The target is the flavodoxin-like domain of NADPH--cytochrome P450 reductase from Saccharomyces cerevisiae.

Target sequence: YLVLYASQTGTAEDYAKKFSKELVAKFNLNVMCADVENYDFESLNDVPVIVSIFISTYGEGDFPDGAVNFEDFICNAEAGALSNLRYNMFGLGNSTYEFFNGAAKKAEKHLSAAGAIRLGKLGEADDGAGTTDEDYMAWKDSIL

Starting minibinder, 88 residues: SRVRRIVGEAKEAFLAQLRHDILYEGPDEGNVRMGLFLFRVMAARLLREAGVPETPENLAEMDRALEEGRPEVEAAIRRALARSRARQ

This is the structural model for those sequences.
Amino acid sequence: YLVLYASQTGTAEDYAKKFSKELVAKFNLNVMCADVENYDFESLNDVPVIVSIFISTYGEGDFPDGAVNFEDFICNAEAGALSNLRYNMFGLGNSTYEFFNGAAKKAEKHLSAAGAIRLGKLGEADDGAGTTDEDYMAWKDSIL
Amino acid sequence: SRVRRIVGEAKEAFLAQLRHDILYEGPDEGNVRMGLFLFRVMAARLLREAGVPETPENLAEMDRALEEGRPEVEAAIRRALARSRARQ
């Protein structure tokens, strides 16, 4: 099981690591949890594992600074280039901003266009409502 | 050979990846097997990008080069696992 995070201030990283520990506690899996900046994401179509992606939104719906190369990769992927990828995703955002969870929504569009299949619903945390922990728990329970 | 050179480049890139902060959960021997599999995945990808055809001869040479690098890569994976546990 692979868990990737794209975090500006560490919140997505914290939830990714929490989720990784919960996976091993519940299923006794081998889990690798890494920053998407430091992972070989160009090989994602070749790994026979489920991938969980934790991604924060910044600015005008932007990816975290550390995820610009990952964004370029998925944006420029040809149709079918990620057809073997099975993933779930939890976005961290704030509904008081215009582009609520814009990075996660952009990532989903690019991954789908490249042929990847999302397992379950897109998670959308809302710090503006103060419900990020509740949103995480509801999303986690829905996909586990 | 070209195959051996590219697998060597994959080894260096994979070792560089292992120096980053990576959280590992689950049994250590399972994480070692997963890491060695990912090393092979990276090597195979770099060979494809270089235009090396996946002939039986080239795949056999890739497997020999991967096995030659395995002791160093496995040791690095175990050090990364130890670092992950120490941060917890």

All structures and binding outcomes here are computed predictions, not measurements.

Trial 1 makes the mutant M42R, and predicted binding is slightly enhanced over the starting design. Met42, in the binder's second helix, rests against the target's Asp40, and arginine keeps that contact, while the binder's Gln17 loses its hydrogen bond to the Asp40 backbone. A positive side chain plausibly suits this acidic stretch of the target, which also includes Glu42 and Asp46. This design becomes the template, the running best on which further swaps are made.

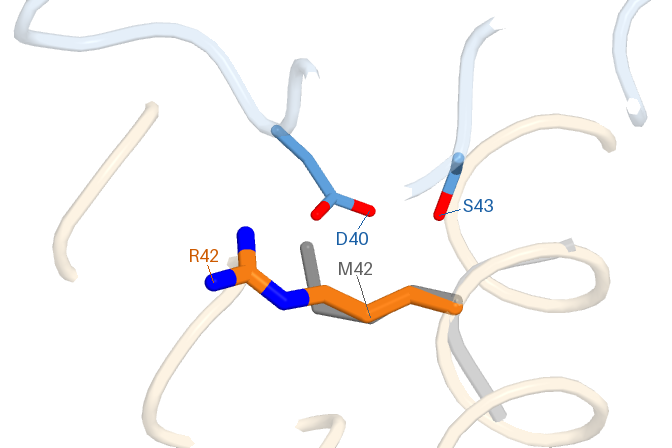
M42R beside the target's Asp40 and Ser43, with the old side chain in gray, the new one in orange and target residues in blue. Here and below, any dashes link polar atoms that lie close in one sampled model; some don't hold up in repeat predictions, and the text doesn't count them.

In trial 2, the variant I22F/G26F/R45Y brings a large loss of predicted affinity. In the template, the binder's loop residue Ile22 lies against the target's Met32, Gly26 only grazes the surface, and Arg45 in the second helix forms salt bridges with the target's Asp40 and Glu42. The variant cannot be placed reliably, so its contacts are unknown. Lost charge and added bulk are both possible causes, and all three swaps are dropped.

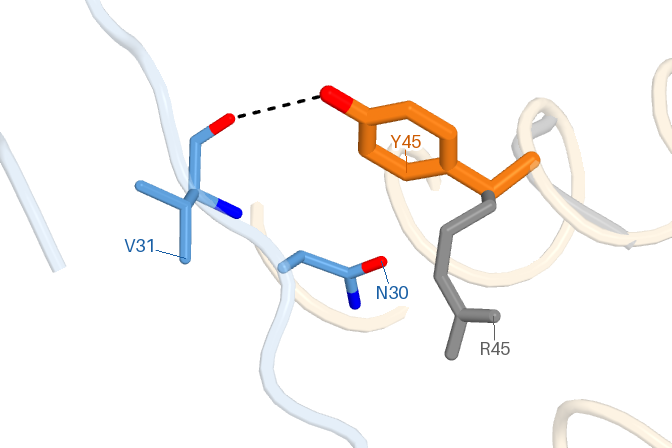
R45Y, with the old binder laid onto the new pose and the target's Asn30 and Val31 drawn.

The change in trial 3 is L23D, and the binder's predicted hold on the target is slightly tighter. Position 23 sits in the binder's strand and pairs backbone to backbone with the target's Cys33. Aspartate keeps that hydrogen bond, gives up leucine's packing on Cys33 and forms a salt bridge with the target's Lys17. The binder's Asp21 loses both its own bridge to Lys17 and an unfavorable approach to the target's Glu13, while its Glu25 gains a bridge to the target's Lys21. Better charge matching may explain the gain, and L23D joins the template.

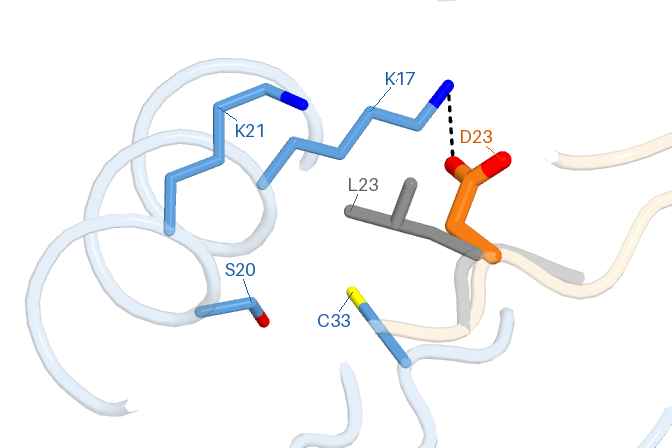
L23D with the target's Lys17, Ser20, Lys21 and Cys33.

For trial 4, the model says Y24L/E25N/R45Y greatly weakens the interface. On the template's strand, Tyr24 covers the target's Met32, and Glu25 lies against the target helix bearing Ser20, Lys21 and Val24. No dependable pose emerges after the swaps. R45Y is shared with trial 2, which casts suspicion on the loss of arginine, but neither trial isolates it. The template stands.

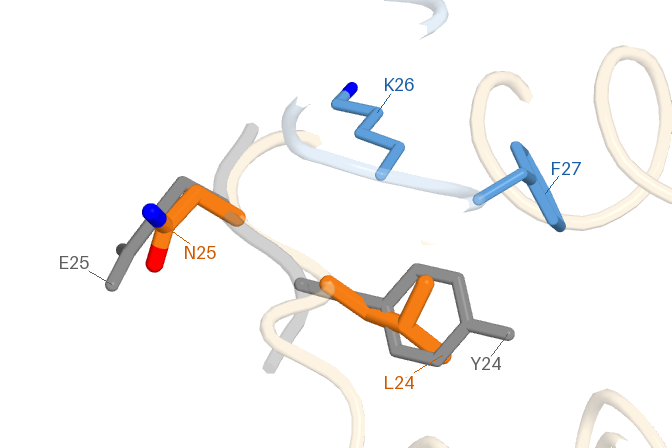
E25N and Y24L, with the old binder laid onto the new pose and the target's Lys26 and Phe27 drawn.

According to the prediction in trial 5, the N31L/R48N/E49H variant binds far worse than the template. All three positions are in the binder's second helix, where Asn31 hydrogen-bonds to the target's Asn30, Arg48 pairs with its Asp46, and Glu49 sits near its like-charged Glu42. The variant's position on the target is uncertain. Losing the polar pairings may outweigh any relief from repulsion, and none of the swaps is kept.

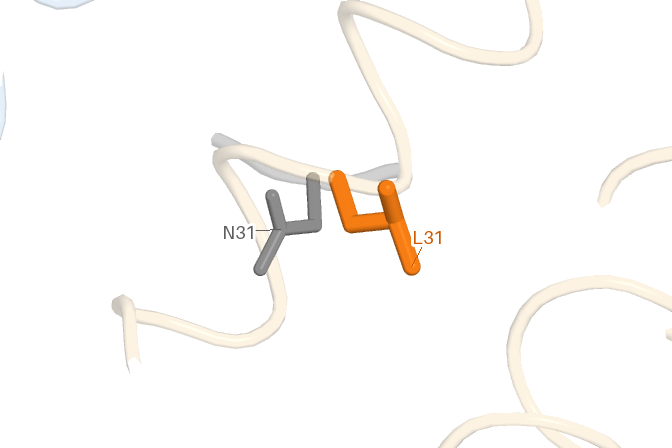
N31L, with the old binder laid onto the new pose and no target residue close enough to draw.

In trial 6 it is G26L that is evaluated, and the result is a far looser predicted binder than the template. The loop glycine skims the target's Val24, Leu29 and Asn30, whereas leucine meets its Asn28 and makes a backbone hydrogen bond to Asn30. Despite some further new contacts, the binder's Ile22, Asp23 and Glu25 lose their packing on the target's Met32, Lys17 and Lys21, respectively. Glycine's small size or flexibility may help seat the strand, which also fits G26F in trial 2. Gly26 stays.

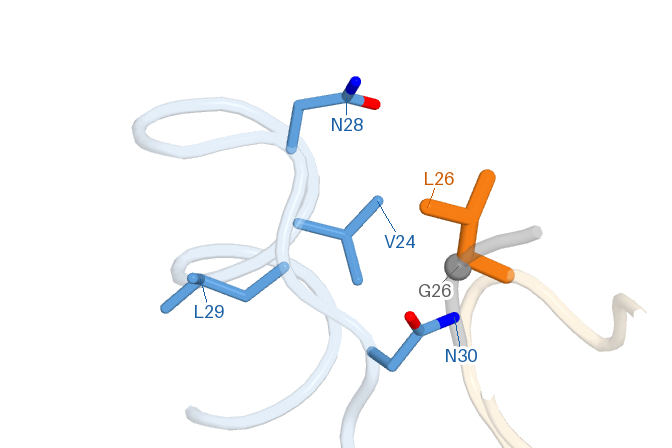
G26L among the target's Val24, Asn28, Leu29 and Asn30.

Trial 7 makes the mutant Q17M/N31D/M34F, and predicted binding is roughly preserved. In the binder's first helix, Met17 settles on the target's Tyr39, which glutamine hardly reaches. In the second, Asp31 retains the hydrogen bond to the target's Asn30 but not the packing, and Phe34 stays on the target's Met32 while trading Asn30 for Val49. The swaps could be individually neutral or could cancel out, and the template is unchanged.

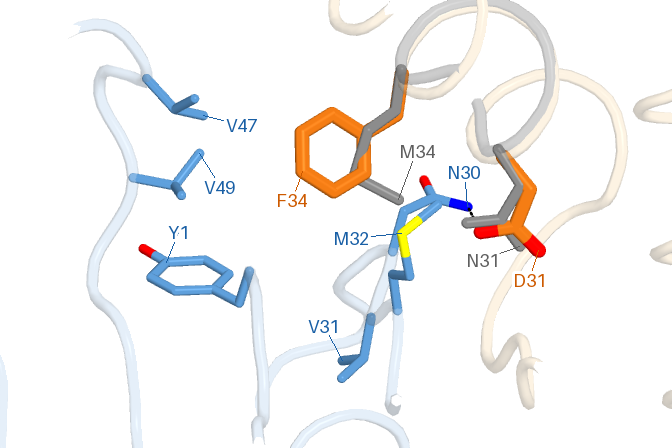
M34F and N31D with the target's Tyr1, Asn30, Val31, Met32, Val47 and Val49.

In trial 8, the variant H20T gives approximate parity in predicted affinity. At this binder loop position, threonine touches the target's Asn38 as histidine does. The binder's Phe37 gains contact with the target's Val47, while its Glu25 and Arg42 lose their salt bridges, suggesting that neither bridge is indispensable. The template keeps His20.

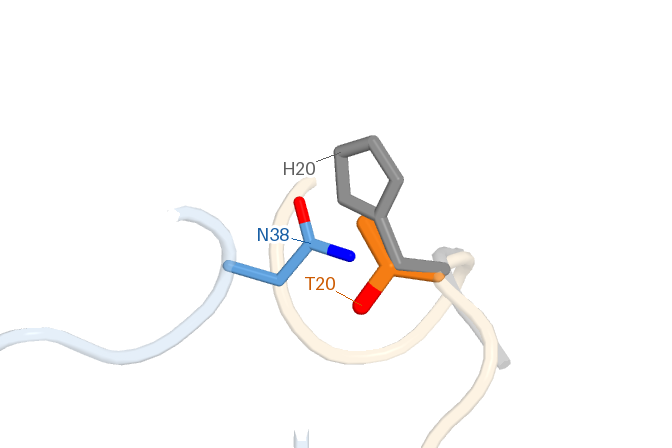
H20T beside the target's Asn38.

The change in trial 9 is Q17M/E25L/N31D, and the modelled hold is neither appreciably tighter nor looser. The binder's Leu25 cannot form a salt bridge with the target's Lys21, but it still lies against Ser20 and Lys21 and keeps the backbone pairing with Val31. The binder's Met17 contacts the target's Tyr39 and Asp40, and its Asp31 rests on the target's Asn30. Backbone pairing appears to matter more than charge at position 25. Nothing is carried forward.

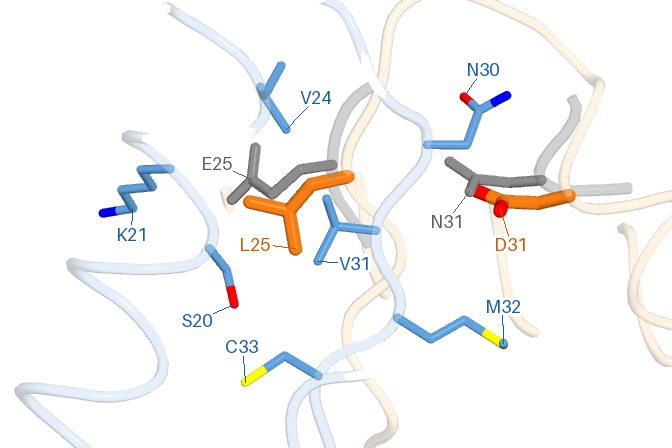
E25L and N31D with target residues including Ser20, Lys21, Asn30 and Val31.

For trial 10, the model says R42Q weakens the interface. Glutamine still touches the target's Asp40 but lacks the salt bridge that Arg42 makes in the current template. The binder's Gln17 regains its contacts with the target's Tyr39 and Asp40 without making up the difference. Since arginine outperforms both methionine and glutamine, positive charge near the acidic patch is the likely advantage, and Arg42 is retained.

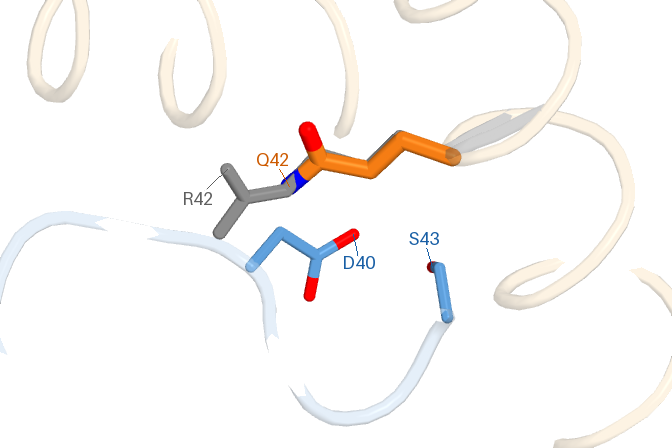
R42Q beside the target's Asp40 and Ser43.

According to the prediction in trial 11, the R45H variant binds far worse than the template. The binder's Arg45 bridges to the target's Asp40 and Glu42 and hydrogen-bonds to its Ser43. Histidine still touches Ser43 and finds hydrogen bonds to the target's Asp46 and Glu42 backbone, but the salt bridges disappear. A shorter, mostly neutral side chain seems a poor substitute, consistent with both trials containing R45Y. The swap is discarded.

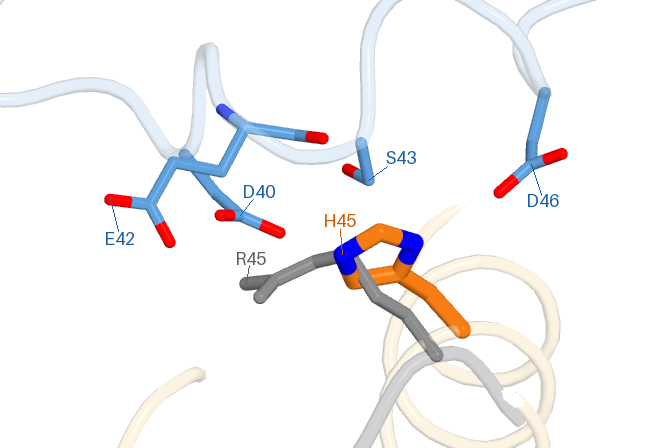
R45H among the target's Asp40, Glu42, Ser43 and Asp46.

In trial 12 it is P27D/F37M/L46F that is evaluated, and the result is a slightly tighter predicted binder than the template. In the binder's loop, Asp27 keeps proline's backbone hydrogen bond to the target's Asn30 and adds one through its side chain. In the second helix, Met37 takes over phenylalanine's contact with the target's Pro48, and position 46 has no consistent contact before or after. The binder's Gln17 and Met34 also gain contacts. The added bond to Asn30 may help, though no swap is isolated, and all three enter the template.

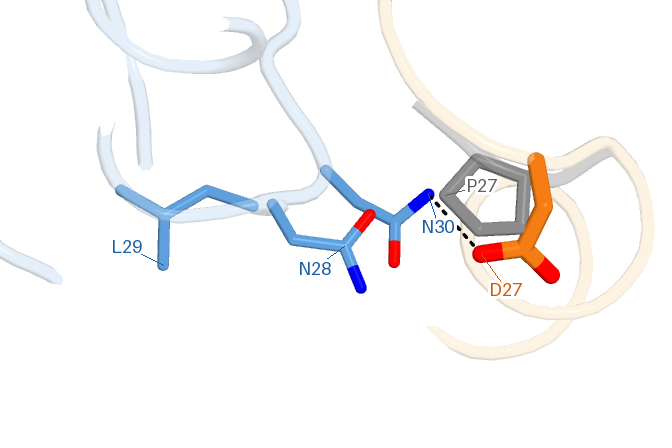
P27D with the target's Asn28, Leu29 and Asn30.

Trial 13 makes the mutant D21E/Y24I/M34F, and predicted binding is slightly enhanced. Where the binder's Asp21 has no lasting contact, the longer Glu21 reaches from the loop to form a salt bridge with the target's Lys17, though it also nears the like-charged Glu13. The binder's Ile24 replaces tyrosine against the target's Met32. Its Phe34 keeps methionine's contacts with the target's Asn30, Val31 and Met32 and extends to Tyr1 and Val49. Broader hydrophobic coverage may contribute, but M34F is also part of the neutral trial 7, so the credit stays with the group. All three swaps are adopted.

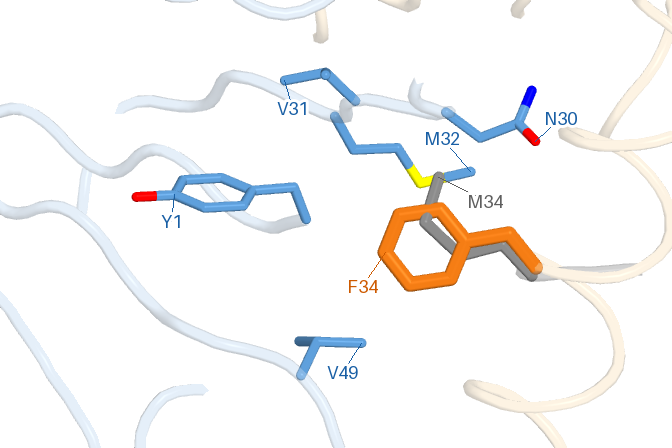
M34F among the target's Tyr1, Asn30, Val31, Met32 and Val49.

In trial 14, the variant E49Q leaves predicted affinity near parity. Glutamine removes the like-charge pairing with the target's Glu42 and only brushes that residue, while the binder's His20 loses a hydrogen bond to the target's Asn38. The repulsion may cost little to begin with, and Glu49 remains in the template.

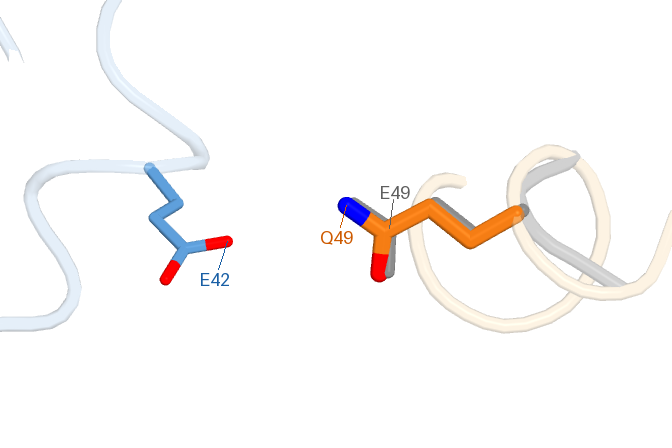
E49Q beside the target's Glu42.

The change in trial 15 is E25L/N31D/I77L, and the predicted hold is about the same. The binder's Leu25 again preserves backbone pairing with the target's Val31, this time trading contact with Ser20 for Val24. Its Asp31 hydrogen-bonds to the target's Asn30 in place of packing there, and position 77, in the third helix, makes no steady contact either way. The binder's Asp23 loses its salt bridge as packing shifts elsewhere, so gains and losses may balance. These swaps are not kept.

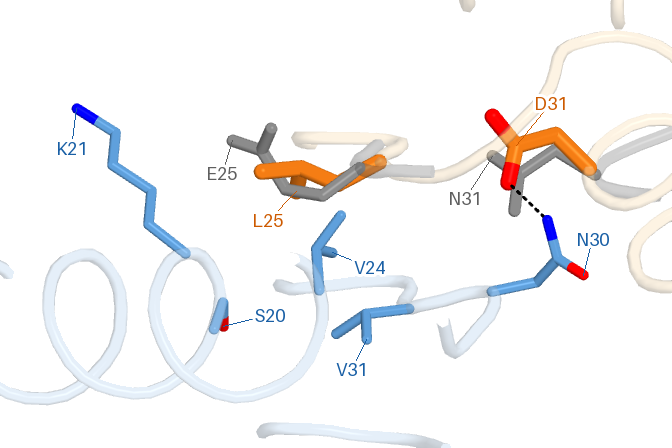
E25L and N31D with the target's Ser20, Lys21, Val24, Asn30 and Val31.

The best design overall is the template from trial 13, carrying D21E/L23D/Y24I/P27D/M34F/F37M/M42R/L46F. Its slight gains add up to far better predicted binding than the start, with a confidently modelled interface.

Final sequence: SRVRRIVGEAKEAFLAQLRHEIDIEGDDEGNVRFGLMLFRVRAARFLREAGVPETPENLAEMDRALEEGRPEVEAAIRRALARSRARQ

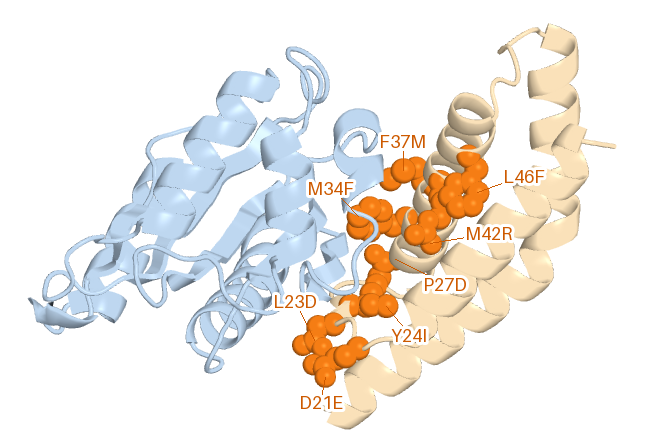
The whole final complex, with the target in pale blue, the binder in pale orange and side chains that differ from the start as orange spheres.

The predictions favor a binder helix that presents long, positive side chains to the target's Asp40, Glu42 and Asp46. The evidence is strongest for Arg45, followed by Arg42, while Arg48 is tested only alongside other swaps. They also favor a binder strand whose backbone at positions 23 and 25 pairs with the target's Cys33 and Val31, with an acidic residue at 23, and perhaps 21, facing the target's Lys17.

Between these charged regions, the best design lays hydrophobic Ile22, Ile24, Phe34 and Met37 over the target's Met32, Pro48 and Val49, and offers Asp27 as a hydrogen-bond partner to the target's Asn30, although the individual contributions are unresolved. Binder positions 17, 20, 25, 31 and 49 accept some substitutions without benefit. The predictions argue against removing the positive charge at 42 or 45 and against putting a bulky side chain in place of the binder's Gly26.